Mutating a minibinder against MraZ

The target is the transcriptional regulator MraZ from an Actinomycetes bacterium: MTLFVGNYRHSIDEKGRLVLPSRFRTPFEGAGYIAPYEMNVVGIWTVENFERDYEKRFARLHESVEYDERFRNTNFHTYQIEIDKQGRFLLNPQLREMFGLDGEVVFAGNGDHIEVWTPDAYASSIEANVSIFAKTIA

The starting binder is: DEDEELAEQIMEVIREERPELAAIAAKYPKSKEMRELAEKLELFFKAVMELFEEDDDFNLEDALFSWQQLQKLKDEIEAVAAAN

The predicted pose of the binder on its target:
């Protein structure tokens, strides 16, 4: 099982490619999956972690119409990516446009997957976490 | 300076929560899903502590995001426990 932690900032190049942070590269062995993960986040998984996550999501199929629609939409926007020796991969134009990924992004390790955030969305998530943390220890 | 104090406070909360979650997971040794979550918890804690201790650039954002990851893992552990 491969786990990802830490955050790293990189920029999308003129060809629409991102460079995977060097600390995150080895587990991918040149390939992975990219897909929507939450409302404003793109997720990147190793092949192994993606298959494990897919099994969990598939097991919940037909729990509700809403779940089935989200499952189908996520699958429609799931892409296999090729990662070259320098860690470069193409950020699919559909995902780039859908999530407003332009210029600088934040790669954030989130356990069994990596997340790609706009800097603004990442900052907002961090601010929300401060508020929740403060309430938890109050 | 205040950010450093808050980051250290967050890391101490993570240290305190880890054994509590491990104890919950240990109550369900026959659940494959719970065994995977327990392994994830241990690997997560090891990775976060190594980052905190080894990365001079470790900051408040890293601590908060790590705490968020732990809360998500806590929710998963509790959900599996409730289902068993």
């Amino acid at each position: 099982m491969t786990l990802f932690v830490g955050n790293y900032r990189h920029s999308i190049d003129e060809k629409g490619r991102l460079v995977l942070p060097s600390r995150f590269r080895t587990p991918f062995e040149g390939a992975g999956y990219i897909a929507p993960y939450e409302m404003n986040v793109v997720g990147i998984w190793t092949v192994e972690n993606f298959e494990r996550d897919y099994e969990k999501r598939f097991a919940r199929l037909h729990e509700s119409v809403e779940y089935d629609e989200r499952f189908r939409n996520t699958n429609f926007h799931t892409y296999q990516i090729e990662i070259d020796k320098q860690g470069r991969f193409l950020l699919n134009p559909q995902l780039r446009e859908m999530f407003g990924l332009d210029g600088e992004v934040v790669f954030a390790g989130n356990g069994d997957h990596i997340e790609v955030w706009t800097p603004d969305a990442y900052a907002s998530s961090i601010e929300a976490n401060v508020s929740i943390f403060a309430k938890t220890i109050a | 300076d205040e950010d450093e104090e808050l980051a250290e406070q967050i890391m101490e909360v993570i240290r305190e929560e880890r054994p509590e979650l491990a104890a919950i997971a240990a109550k369900y040794p026959k659940s494959k899903e719970m065994r995977e979550l327990a392994e994830k918890l241990e690997l997560f804690f090891k990775a976060v502590m190594e980052l905190f201790e080894e990365d001079d650039d470790f900051n408040l954002e890293d601590a908060l995001f790590s705490w968020q990851q732990l809360q998500k893992l806590k929710d998963e552990i509790e959900a599996v426990a409730a289902a068993n």

All structures and binding effects described here are computed predictions, not measurements.

The first mutant changes the starting binder, our initial template, in helix 2: leucine 43 to isoleucine and valine 48 to phenylalanine. Its predicted affinity is lower. Leu43 and Val48 rest against target Leu3 and Val5, respectively. Phenylalanine may crowd this patch, but the mutant cannot be placed reliably, and neither mutation is tested alone.

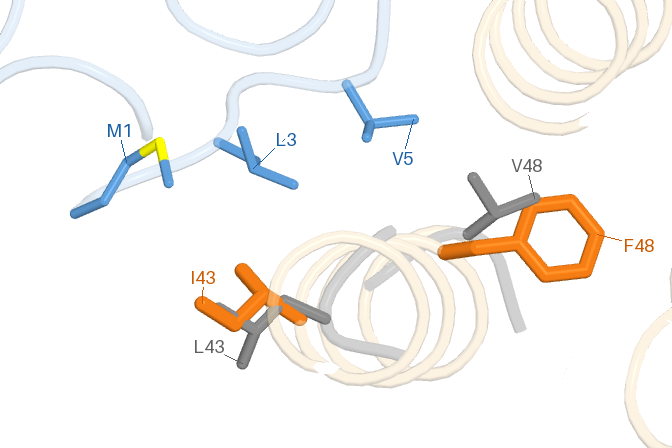
Leucine 43 to isoleucine and valine 48 to phenylalanine, with old side chains gray, new ones orange, and target Met1, Leu3 and Val5 blue. Each close-up shows one of several predicted models, with close polar atoms joined by dashes; the text counts only contacts that most of the models share.

With glutamine 68 to lysine, in helix 3, modelled binding stays about where it was. Lysine keeps glutamine's contact with target Asn129 but loses the hydrogen bond, suggesting that this bond adds little. The template is unchanged.

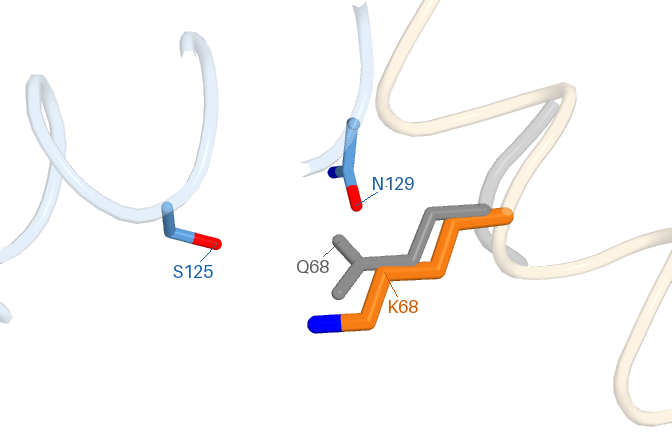
Glutamine 68 to lysine, near target Ser125 and Asn129.

Combining lysine 40 to isoleucine with glutamine 69 to tyrosine puts predicted affinity far ahead, and both mutations enter the template. Ile40, like lysine, touches target Met1 and Leu3, and plausibly suits these hydrophobic neighbours better. Tyr69 gives up a hydrogen bond to the backbone of target Gly109, but covers Gly111 as well as Asn110. Either mutation could supply the gain.

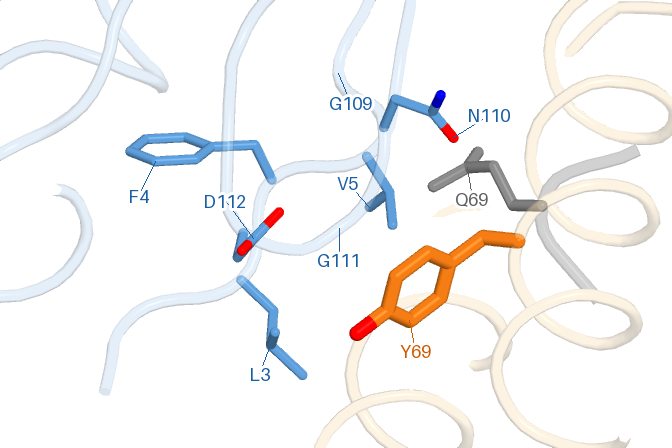
Glutamine 69 to tyrosine, beside the target loop from Gly109 to Asp112.

Changing phenylalanine 44 to leucine, in helix 2, gives much lower computed affinity than the template's. Phe44 lies against target Val5, and the mutant has no dependable binding pose. The ring may fill space that leucine cannot.

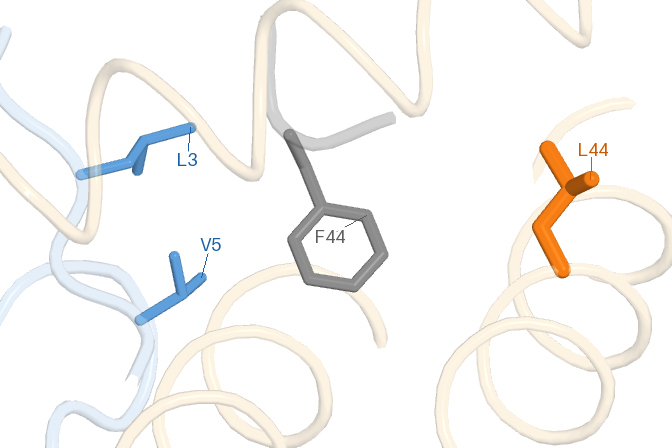
Phenylalanine 44 to leucine, overlaid on the template's pose near target Leu3 and Val5.

When glutamine 68 to lysine is tried on this template, predicted binding gets better, and the mutation is kept. The hydrogen bond to target Asn129 gives way to glancing contacts with Asn110, Glu115, Trp117 and Asn129. Attraction to the acidic Glu115 might help, though such faint contacts explain little. A mutation's effect can depend on its background.

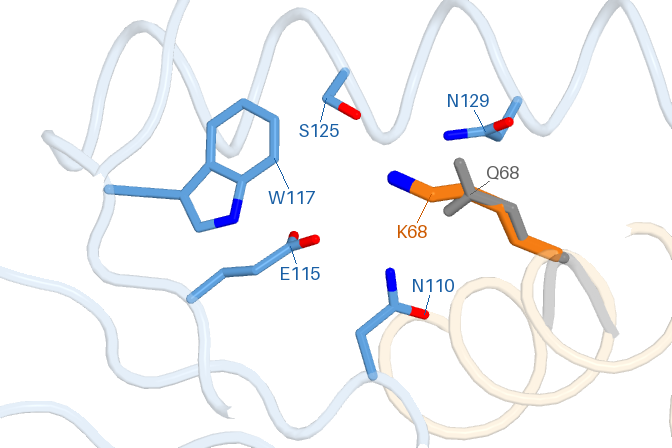
Glutamine 68 to lysine, among target Asn110, Glu115, Trp117 and Asn129.

The mutant pairing valine 13 to alanine, in helix 1, with tyrosine 69 to leucine comes out far behind in predicted affinity. Ala13 still meets target Phe133, and Leu69 still meets Asn110 and Gly111, but the smaller side chains probably cover them less fully. Binder Phe44 also loses target Val5.

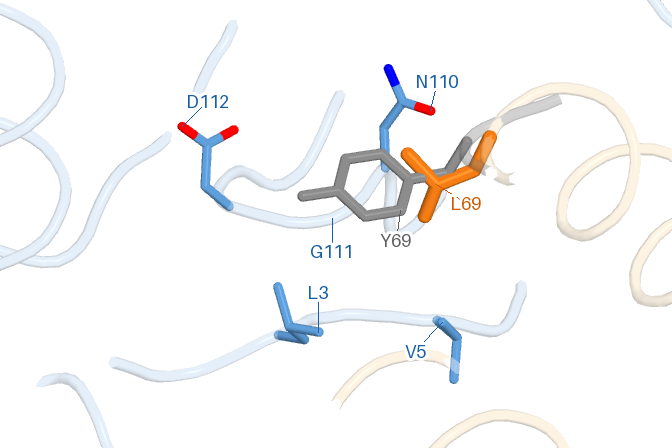
Tyrosine 69 to leucine, beside target Asn110, Gly111 and Asp112.

For tryptophan 67 to leucine, in helix 3, expected affinity is much lower. Trp67 spans Ile132, Phe133 and Thr136 on a target helix, whereas leucine reaches only Phe133. Being hydrophobic is apparently not enough here.

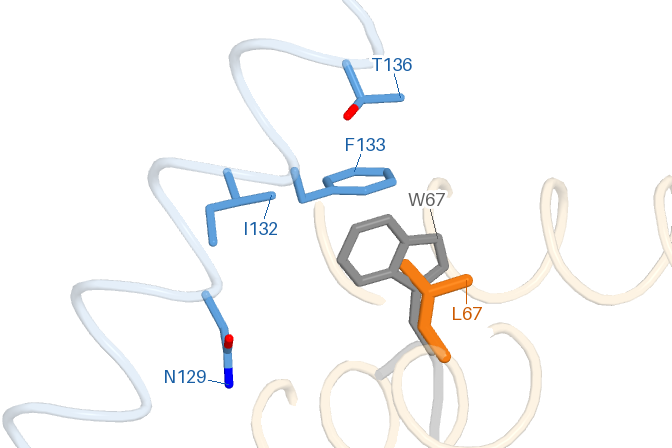
Tryptophan 67 to leucine, with target Ile132, Phe133 and Thr136.

With leucine 64 to valine, also in helix 3, modelled binding improves, making this the template. Valine keeps target Ile126 and Asn129 but lets go of Val130. Meanwhile binder Glu61 gains a salt bridge to target Arg9, and binder Leu43 and Lys68 settle against target Leu3 and Asn129. The shorter side chain may let the surrounding surface seat better.

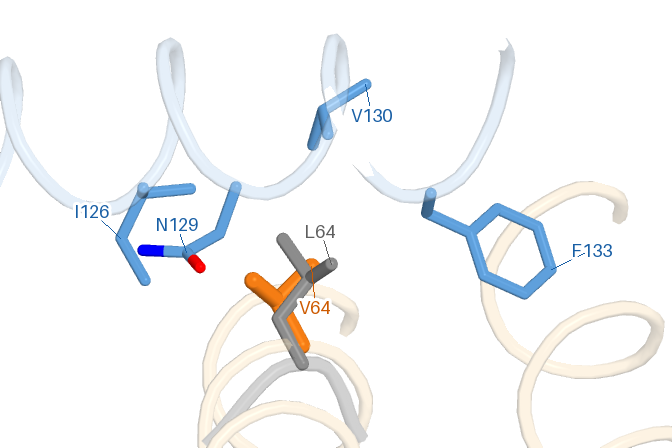
Leucine 64 to valine, with target Ile126, Asn129 and Val130.

Mutating glutamate 36 to tyrosine, in helix 2, leaves computed affinity far behind. Glutamate only grazes target Arg52, while tyrosine lies against it, hydrogen bonds to it and reaches Met1. However, binder Gln9, Ala47 and Asn59 lose target Phe133, Val5 and Asn7, respectively, so the local gain may disturb the wider fit.

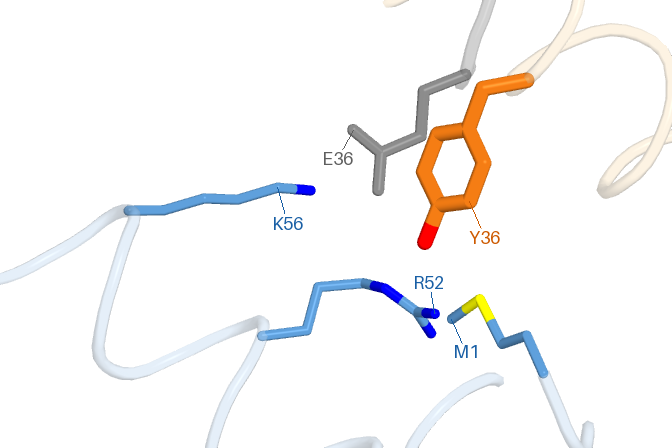
Glutamate 36 to tyrosine, near target Met1, Arg52 and Lys56.

The tryptophan 67 to phenylalanine mutant has much lower predicted affinity. No trustworthy pose emerges, but a single ring is presumably too small to stretch across target Ile132, Phe133 and Thr136.

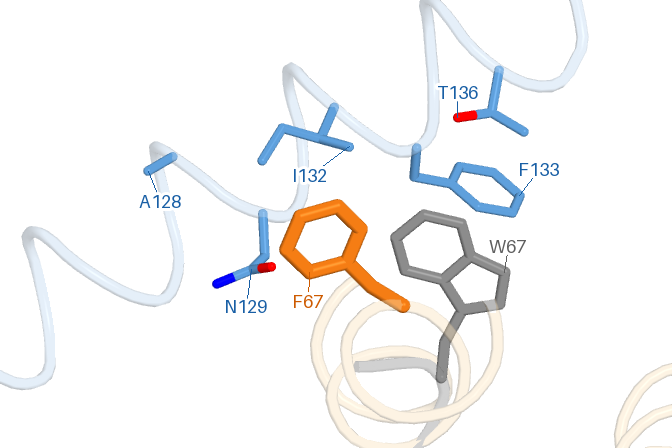
Tryptophan 67 to phenylalanine, overlaid on the template's pose near target Ile132, Phe133 and Thr136.

When valine 64 to leucine accompanies tryptophan 67 to phenylalanine, modelled binding gets much worse, and the placement is again uncertain. Restoring the longer side chain beside target Ile126 and Asn129 does not appear to compensate for the smaller ring.

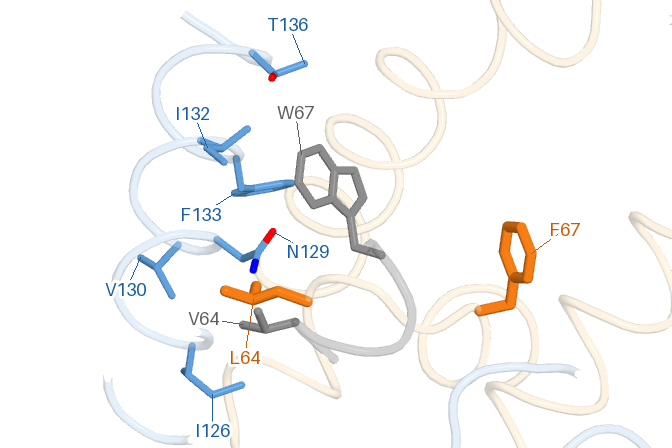
Valine 64 to leucine and tryptophan 67 to phenylalanine, overlaid on the template's pose near target Ile126, Asn129 and Phe133.

Isoleucine 10 to valine, in helix 1, together with tryptophan 67 to phenylalanine, comes out far behind in predicted affinity. Both original residues touch target Phe133, and the mutant finds no convincing pose. The ring change is damaging alone, so the effect of Val10 remains unknown.

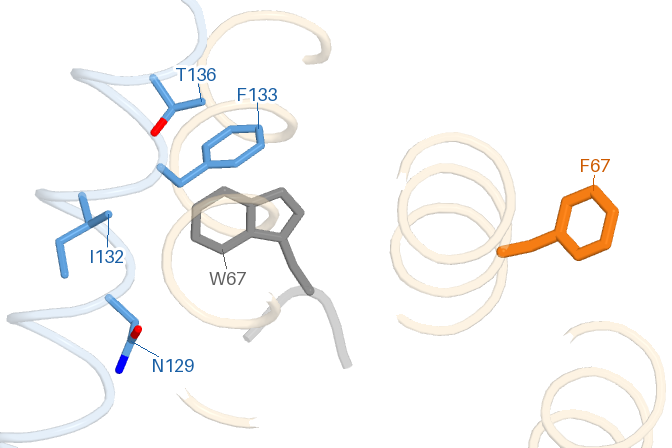
Tryptophan 67 to phenylalanine, overlaid on the template's pose beside target Asn129, Ile132, Phe133 and Thr136.

For aspartate 55 to asparagine plus aspartate 62 to proline, expected affinity is much lower. Asp55, in a binder loop, forms a salt bridge with target Arg23, and Asp62 hydrogen bonds to target Asn7, including its backbone. Asparagine removes a charge and proline may distort helix 3, though there is no reliable pose to confirm either explanation.

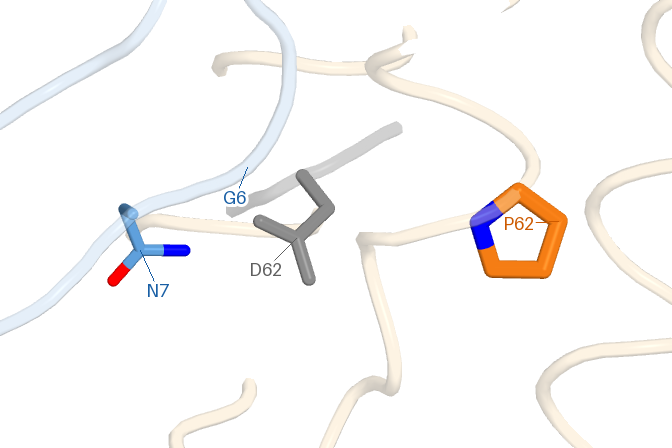
Aspartate 62 to proline, overlaid on the template's pose near target Gly6 and Asn7.

With leucine 43 to aspartate and alanine 47 to leucine, computed binding gets much worse. The original residues sit against target Leu3 and Val5, while the mutant's position is unresolved. Adding both charge and bulk probably suits this hydrophobic patch poorly.

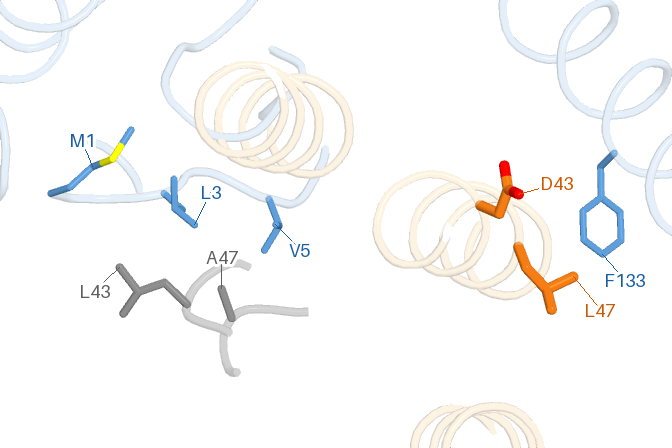
Leucine 43 to aspartate and alanine 47 to leucine, overlaid on the template's pose near target Leu3 and Val5.

The predicted affinity of aspartate 62 to asparagine with tryptophan 67 to tyrosine falls far behind the template's. Asn62 preserves the hydrogen bonds to target Asn7, but Tyr67 holds only Phe133, losing Ile132 and Thr136. This resembles the Leu67 mutant and points toward the ring change, without isolating it.

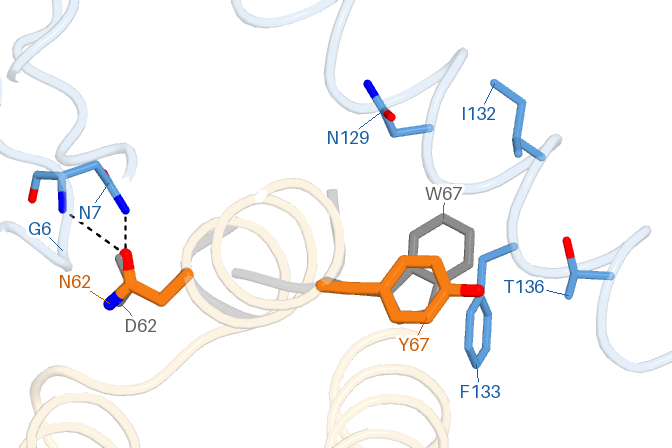
Aspartate 62 to asparagine and tryptophan 67 to tyrosine, with target Asn7, Ile132, Phe133 and Thr136.

Changing aspartate 55 to glutamate gives much lower modelled affinity. The charge is the same, yet the salt bridge to target Arg23 fades to a marginal contact, and the one between binder Glu61 and target Arg9 disappears. Side-chain length seems to matter here.

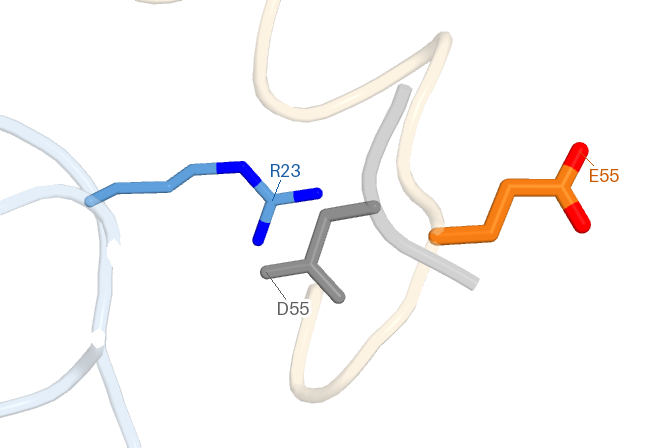
Aspartate 55 to glutamate near target Arg23, with the template overlaid on the mutant's pose.

As for tyrosine 69 to arginine, predicted binding gets worse. Arginine keeps target Asn110 but loses Gly111, and a new salt bridge from binder Lys72 to target Glu38 apparently cannot compensate. A flat ring may fit best over the exposed backbone at glycine.

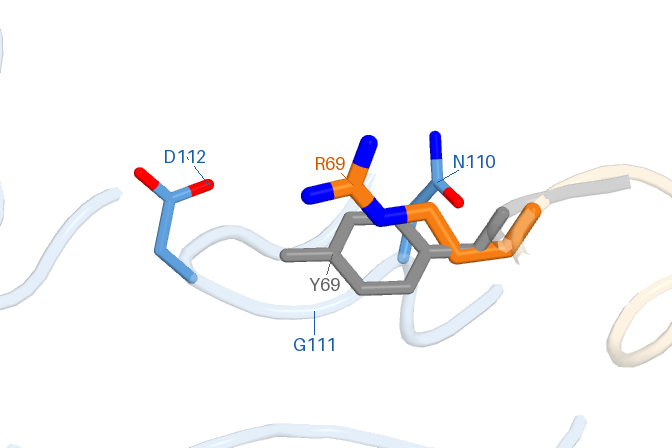
Tyrosine 69 to arginine, beside target Asn110, Gly111 and Asp112.

The alanine 47 to glycine mutant comes out far behind in computed affinity. Without its methyl group, the residue hardly reaches target Val5, and binder Phe44 and Val48 lose that contact too. Glycine may both leave a gap and loosen helix 2.

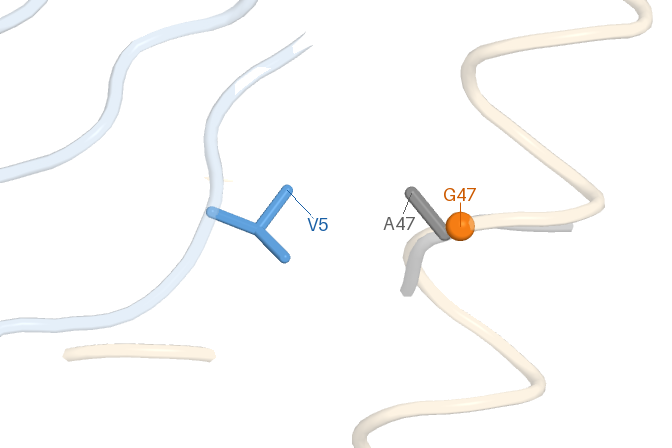
Alanine 47 to glycine, next to target Val5.

With valine 13 to threonine and leucine 43 to aspartate, predicted affinity is lower. Thr13 stays against target Phe133, while Asp43 only brushes target Leu3, which leucine covered. Both put polar groups beside hydrophobic side chains, so either could be responsible.

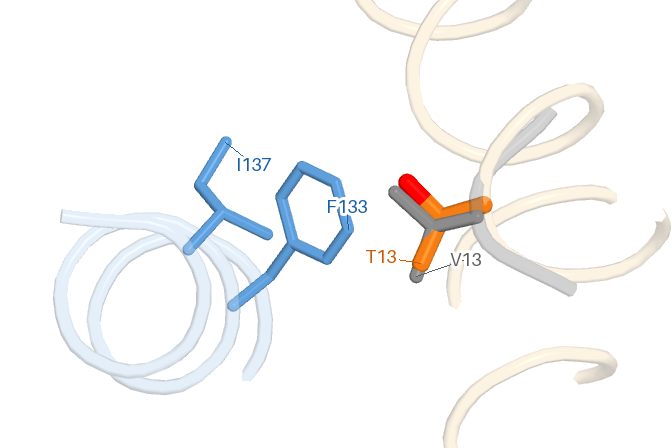
Valine 13 to threonine, near target Phe133 and Ile137.

The best design carries lysine 40 to isoleucine, leucine 64 to valine, glutamine 68 to lysine and glutamine 69 to tyrosine. It has a confidently modelled interface and is predicted to bind far better than the starting binder.

Its sequence is: DEDEELAEQIMEVIREERPELAAIAAKYPKSKEMRELAEILELFFKAVMELFEEDDDFNLEDAVFSWKYLQKLKDEIEAVAAAN

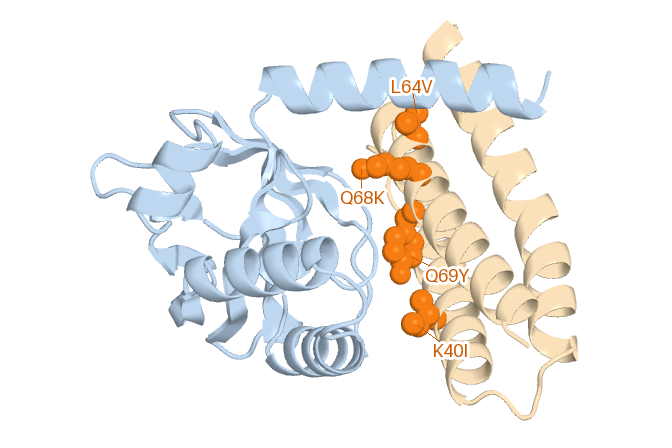
The final complex, with the target pale blue, the binder pale orange and the mutated side chains as orange spheres.

Against MraZ, the predictions favor a binder that covers two hydrophobic patches closely. At the target helix around Phe133, they favor Trp67, supported by Leu6, Ile10 and Val13, with compact valine preferred to leucine at binder position 64. At target Met1, Leu3 and Val5, they favor a nonpolar face on helix 2, including aromatic Phe44 and small Ala47 alongside Ile40, Leu43, Val48 and Leu51.

Around these patches, the favored binder has Tyr69 over target Asn110 and Gly111, and Lys68 once Ile40 and Tyr69 are present. Its short, acidic Asp55 pairs with target Arg23, its Glu61 pairs with target Arg9, and its Asn59 and Asp62 hydrogen bond to target Asn7.

The predictions argue against shrinking binder residues 44, 47 or 67, lengthening Asp55, and placing tyrosine at 36 or arginine at 69. Less certainly, since these come only in paired mutations, they discourage aspartate at 43, added bulk at 47 or 48, and proline at 62.